# A minibinder against tRNA 2-selenouridine synthase

The target was tRNA 2-selenouridine synthase from Pseudomonadota.

Target sequence: MKHLLATLDQRDDFDEIIDVRTPLEFADDHIPGAINAPVLSNEERAVVGTLYKQVSPFEASRVGAALVARNIAAHLDTTFADRRQGWRPLIYCWRGGTRSGSMTTMFNMIGWRARQLDGGYKAYRQATLAALERLPGALRYIVLVGPTGSGKTRLLNALARAGAQTLDLEQLASHRGSLLGAWAGVPQPSQKAFDTQLAQALHGFDRSVPVFVEAESRKIGAVALPAALLAAMHASPCVEVRSSREDRAAFLLQDYAQLFDDPGSLKAQLQRMVGLHSRERVVGWQALVDQGARVELARELIDRHYDPAYARSCHAHFAQLPQALRLDFRPNDVDVVEQARVLLARLESMDAGA

Starting binder: MSAEELIKKIEKKFDKFIEQFYKAFESSDDKEFLREVLSDPEEEMEELLDELEEAVEKSGNFGDYIILEFLDEEMDDFFDKAWELIENKQ

All complexes described here were modeled, and every binding outcome is a prediction rather than a measurement.

## Helix 1 and the far end of helix 3

The first design combined Ile7Tyr, Lys8Met and Glu87Tyr. In the starting binder, Ile7 lay against target Tyr52, Lys8 had no lasting partner, and Glu87 grazed target Arg218. Predicted binding was stronger, and this design became the incumbent, the base for further mutations.

On binder helix 1, Tyr7 kept the contact with target Tyr52 and joined Met8 against target Lys53. On helix 3, Tyr87 rested against target Arg218 and Ala224 and hydrogen-bonded to the Leu225 backbone. Covering the nonpolar stems of lysine and arginine may have helped, although no single mutation can take the credit.

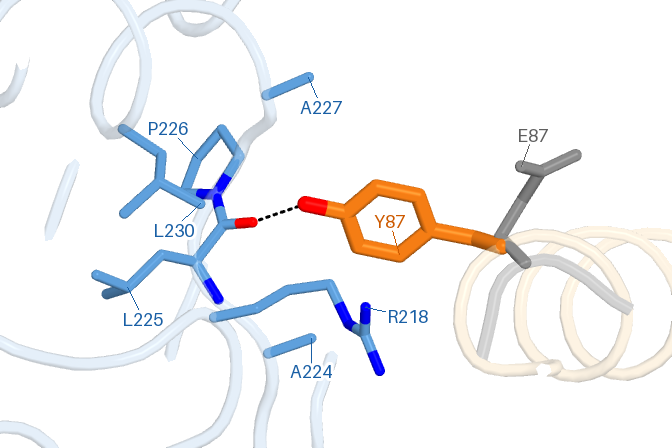
Glu87Tyr near target Arg218, Ala224 and Leu225, with the old side chain gray, the new one orange and target residues blue. Only one of the repeated predictions is pictured each time, with dashes for its possible hydrogen bonds; the text follows the consensus of the predictions, so the two can differ.

## The start of helix 3

Tyr7Trp and Phe62Met came next. Binder Tyr7 had touched target Tyr52 and Lys53, while Phe62 had nestled among target Ser61, Gly64, Ala65, Val68 and Thr98. The pair weakened predicted binding and was dropped.

Both replacements kept the same partners, but binder Met8 and Glu11 lost target Lys53, and binder Asn61 lost its hydrogen bond to target Ser61. The larger indole may have disturbed its neighbors, or flexible methionine may have filled the small hollow less well than a ring.

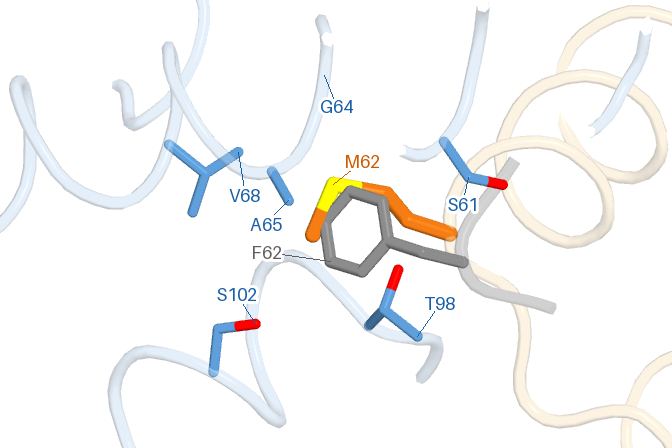
Phe62Met among target Ser61, Gly64, Ala65, Val68 and Thr98.

Phe62Ser replaced the ring in that same hollow, and Tyr65Thr replaced one that only brushed target Thr98. Predicted binding was weaker than the incumbent's. Binder Ser62 hydrogen-bonded to target Ser61 but gave up the nonpolar packing, Thr65 remained marginal, and Leu68 slipped off target Arg95. Emptying the hollow was the likeliest cost.

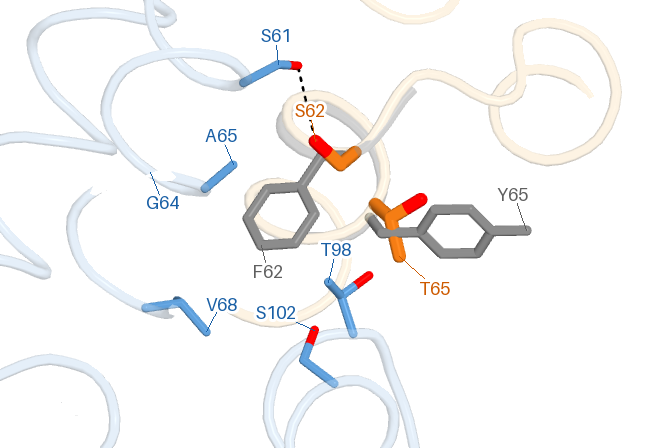
Phe62Ser and Tyr65Thr beside target Ser61, Val68 and Thr98.

Ala3Met and Asp64Glu both faced target Tyr52, which binder Ala3 had skimmed and Asp64 had held through packing and a hydrogen bond. This design also gave weaker predicted binding and was set aside. Binder Glu64 still touched the ring but made no hydrogen bond, Met3 added no real contact, and Met8 lost target Lys53. Glutamate's extra methylene may have carried the carboxylate out of position.

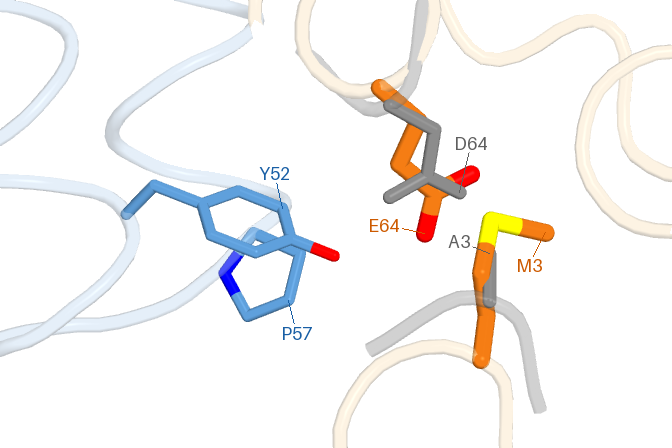
Asp64Glu and Ala3Met with target Tyr52 and Pro57.

## Helix 3 along target Trp94 and Arg95

Glu69Asp was paired with Asn88Leu. Binder Glu69 had lain along target Cys93, Trp94 and Arg95, with a hydrogen bond to the Trp94 backbone and a salt bridge to Arg99. Binder Asn88 had touched target Lys219. Predicted binding was essentially unchanged, so the incumbent stayed.

The shorter Asp69 reached only target Arg95, while Leu88 spread over target Arg218, Lys219 and Ala224 and bonded to Arg218 through its own backbone. Either gains offset losses, or the glutamate's contacts mattered less than they appeared to.

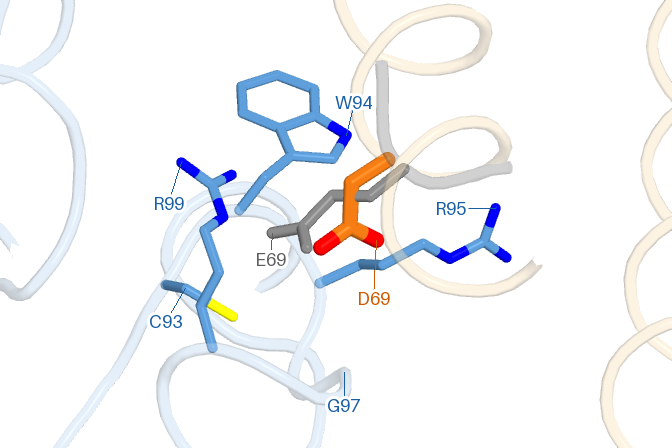
Glu69Asp beside target Cys93, Trp94, Arg95 and Arg99.

Another design carried Ala3Asp, Leu68Tyr and Glu84Asp. Binder Leu68 had leaned on target Arg95, whereas Ala3 had only skimmed target Tyr52, and Glu84 had grazed target Gln191 and Ala222. Predicted binding became much weaker, and none of these mutations was kept.

Tyr68 added a hydrogen bond to target Arg95, and both new aspartates stayed peripheral. Elsewhere, binder Glu69, Asp72 and Tyr87 lost packing against target Cys93, Lys122 and Ala224, respectively. These scattered losses suggested a poorer fit but did not clearly explain so large a drop.

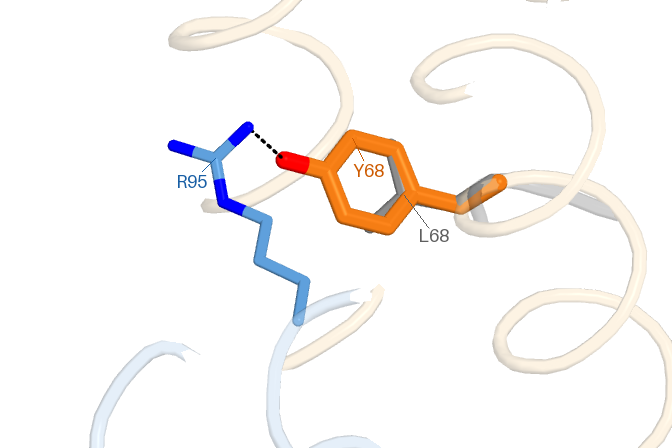
Leu68Tyr next to target Arg95.

Leu49His, Phe70Tyr and Glu73Pro were tried together. Binder Leu49 had brushed target Arg95 and Lys122, and Phe70 had rested on target Arg45. Binder Glu73 had formed a salt bridge with that arginine while touching target Trp94 and the like-charged Glu25. The result was far weaker predicted binding, and the incumbent held.

His49 and Tyr70 changed little in their contacts, but Pro73 retained only target Trp94, and binder Glu69 lost much of its hold on the surrounding target loop. Proline lacks the amide hydrogen that a helix needs, so distortion of helix 3 was a plausible cause, alongside the lost salt bridge.

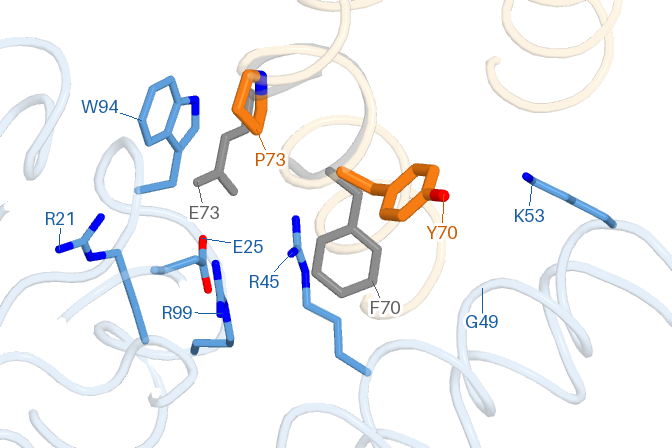
Glu73Pro and Phe70Tyr near target Glu25, Arg45 and Trp94.

## Around target Tyr52 and Ser61

Glu4His and Ile67Met changed binder residues that had contacted target Pro57 and Tyr52, respectively. Together they gave stronger predicted binding, and both passed into the new incumbent.

His4 kept target Pro57, settled against Tyr52 and hydrogen-bonded to its backbone. Met67 reached target Gly49 as well as Tyr52. Enclosing this tyrosine more fully from helices 1 and 3 probably outweighed the loss of a hydrogen bond between binder Asp72 and target Trp94.

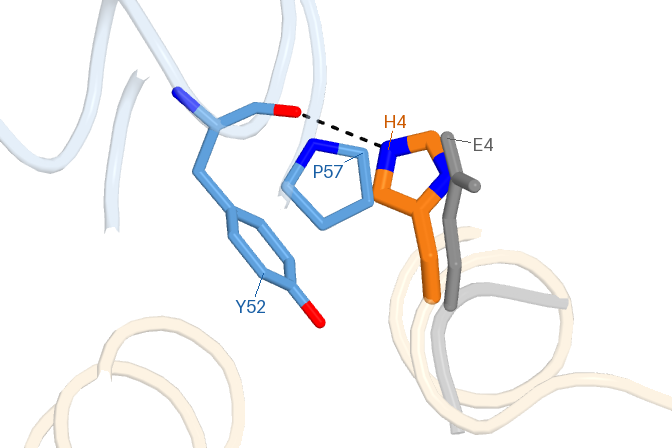
Glu4His beside target Tyr52 and Pro57.

The next design combined His4Gln, Tyr7Ile and Gly63Ala. Binder His4 had engaged target Tyr52 and Pro57, Tyr7 had covered target Tyr52 and Lys53, and the Gly63 backbone had bonded to target Ser61. Binding was predicted to be weaker, so the mutations were discarded.

Gln4 reproduced the histidine's contacts, and Ala63 kept its backbone bond while adding packing against target Tyr52, Ala60 and Ser61. However, neither binder Ile7 nor Met8 held target Lys53, and binder Asp64 no longer lay against target Tyr52. Removing the ring at position 7 may have loosened this patch, though crowding by the new methyl group was also possible.

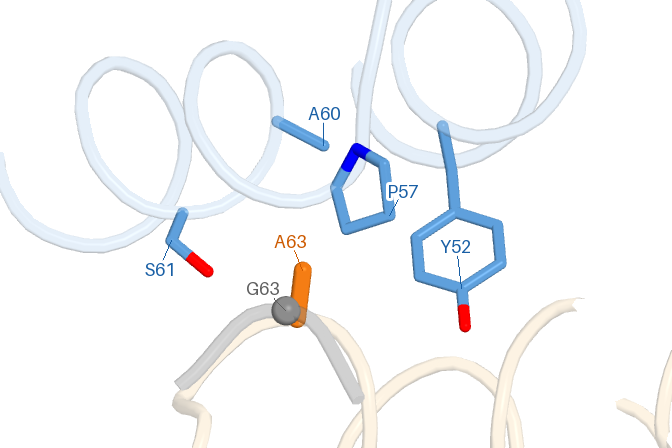
Gly63Ala among target Tyr52, Pro57, Ala60 and Ser61.

His4Val, Glu53Gln and Phe62Arg involved all three binder helices. His4 had sat against target Tyr52 and Pro57, Glu53 had paired with target Arg95, and Phe62 had filled the hollow by target Ala65 and Val68. Predicted binding was much weaker, leaving the incumbent in place.

The binder shifted on the target. Its Val4 scarcely reached target Tyr52, Gln53 traded the salt bridge for a hydrogen bond, and Arg62 touched only target Thr98. Binder Tyr7 and Met8 lost their contacts, and new salt bridges from helix 2 did not compensate. Placing a charge at a largely nonpolar site may have driven the shift.

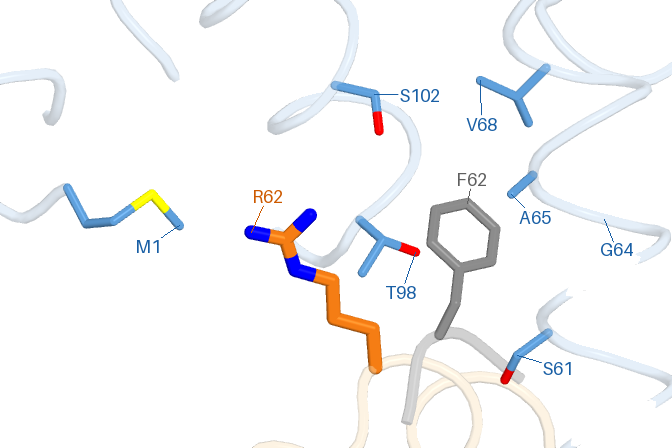
Phe62Arg with target Ser61, Gly64, Ala65, Val68 and Thr98.

## The rim and the middle of helix 3

Ala55Lys and Gln90Asn altered the binder's periphery, where Ala55 had no regular partner and Gln90 just grazed target Arg218. Predicted binding hardly moved, and neither mutation was kept. The replacements were equally uninvolved, which likely explained the result, although binder Asp64 lost its packing against target Tyr52.

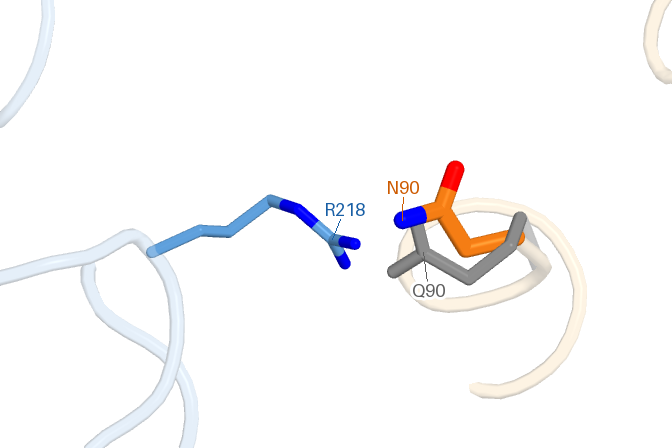
Gln90Asn near target Arg218.

Leu68Phe came with Asp80Glu. In this incumbent, binder Leu68 only brushed target Arg95, and Asp80 formed a salt bridge with target Arg125. The design was about level in predicted binding and was not adopted. Phe68 lay more fully against target Arg95, and Glu80 preserved the bridge, suggesting that either acid could serve there and that the added ring contact was worth little.

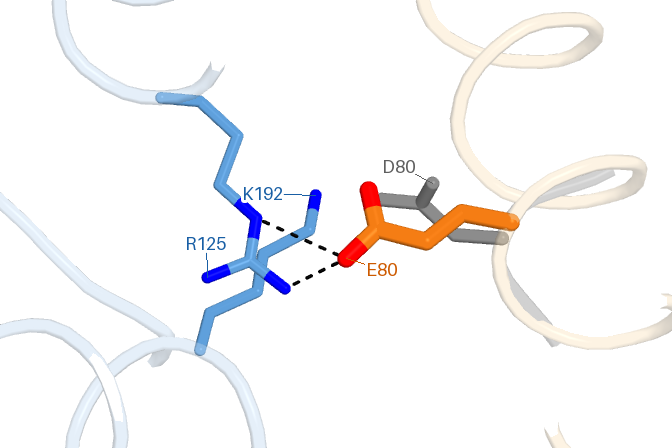
Asp80Glu with target Arg125 and Lys192.

Leu68Phe was then combined with Glu54Lys and Met67Leu. Binder Leu68 had skimmed target Arg95, Glu54 had no stable partner, and Met67 had touched target Gly49 and Tyr52. Again predicted binding was about the same, and the incumbent remained.

Leu67 covered target Val48, Gly49 and Tyr52, apparently substituting well for methionine. Phe68 again met target Arg95, and Lys54 stayed out of the interface. Binder Lys31 came near the like-charged target Arg218 without an evident net cost.

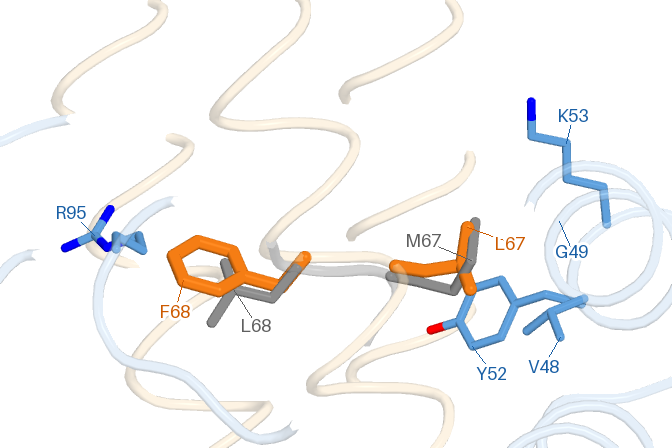
Met67Leu and Leu68Phe near target Val48, Gly49, Tyr52 and Arg95.

Glu69Asp and Glu74Arg changed two binder acids. Glu69 had engaged target Arg99 and the loop from Cys93 to Arg95, while Glu74 had formed a salt bridge with target Arg45. There was no clear change in predicted binding, and the pair was not carried forward. Asp69 kept only target Arg95, and Arg74 found no lasting partner. The lost bonds apparently contributed little, for reasons the contacts did not reveal.

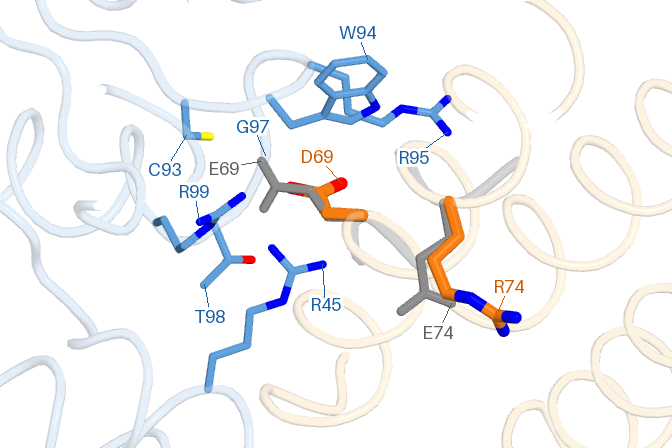
Glu69Asp and Glu74Arg with target Arg45, Trp94, Arg95 and Arg99.

Glu69Asp was also tried with Tyr65Phe and Gln90Asp. Binder Glu69 had held the same target loop and Arg99, while Tyr65 and Gln90 had made glancing contact with target Thr98 and Arg218, respectively. Predicted binding stayed close to that of the incumbent, which was retained.

Phe65 settled against target Thr98, Asp90 remained marginal, and Asp69 again touched only target Arg95. Its tolerance alongside different mutations suggested that glutamate's longer reach was dispensable here.

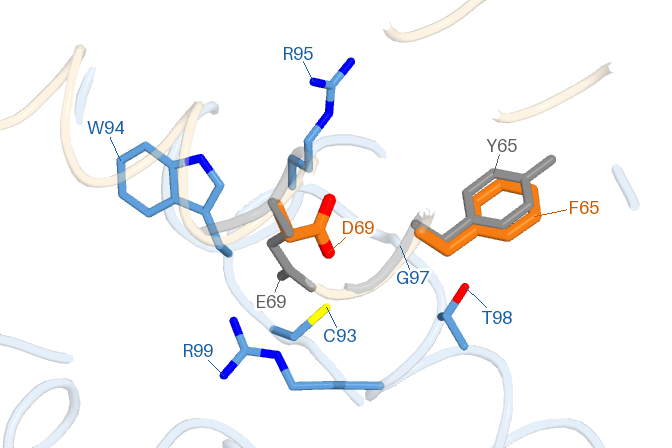
Glu69Asp and Tyr65Phe beside target Trp94, Arg95, Thr98 and Arg99.

## The whole interface

The best design overall carried Glu4His, Ile7Tyr, Lys8Met, Ile67Met and Glu87Tyr, and its predicted binding was stronger than that of the starting binder.

Final binder: MSAHELYMKIEKKFDKFIEQFYKAFESSDDKEFLREVLSDPEEEMEELLDELEEAVEKSGNFGDYIMLEFLDEEMDDFFDKAWELIYNKQ

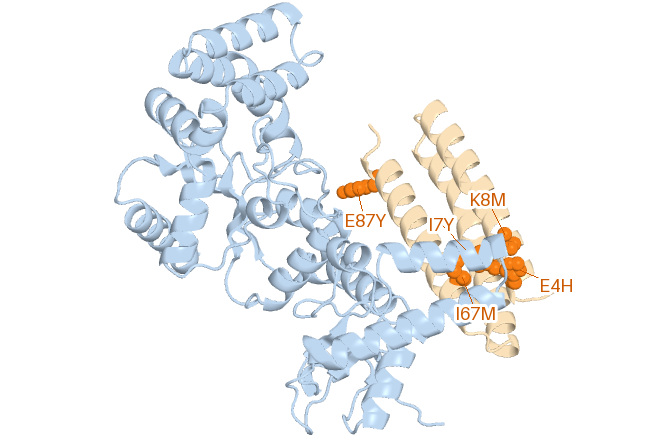
The final complex, with the target pale blue, the binder pale orange and side chains that differ from the start as orange spheres.

The predictions favored a binder that enclosed target Tyr52 and Lys53, using histidine at position 4, tyrosine at 7, methionine at 8, a short hydrogen-bonding aspartate at 64, and methionine or leucine at 67. They also favored binder Phe62 in the hollow by target Ala65 and Val68, and binder Tyr87 against target Arg218 and Ala224. Because mutations always came in groups, these individual preferences are inferences.

Binder acids at 53, 72, 73, 77 and 80 complemented the target's arginines and lysines, while positions 69 and 74 tolerated losing their salt bridges. Peripheral positions 54, 55 and 90 also accepted change. The predictions argued against replacing binder Phe62, especially with a small polar or charged residue, against uncovering target Lys53, and against placing proline within helix 3.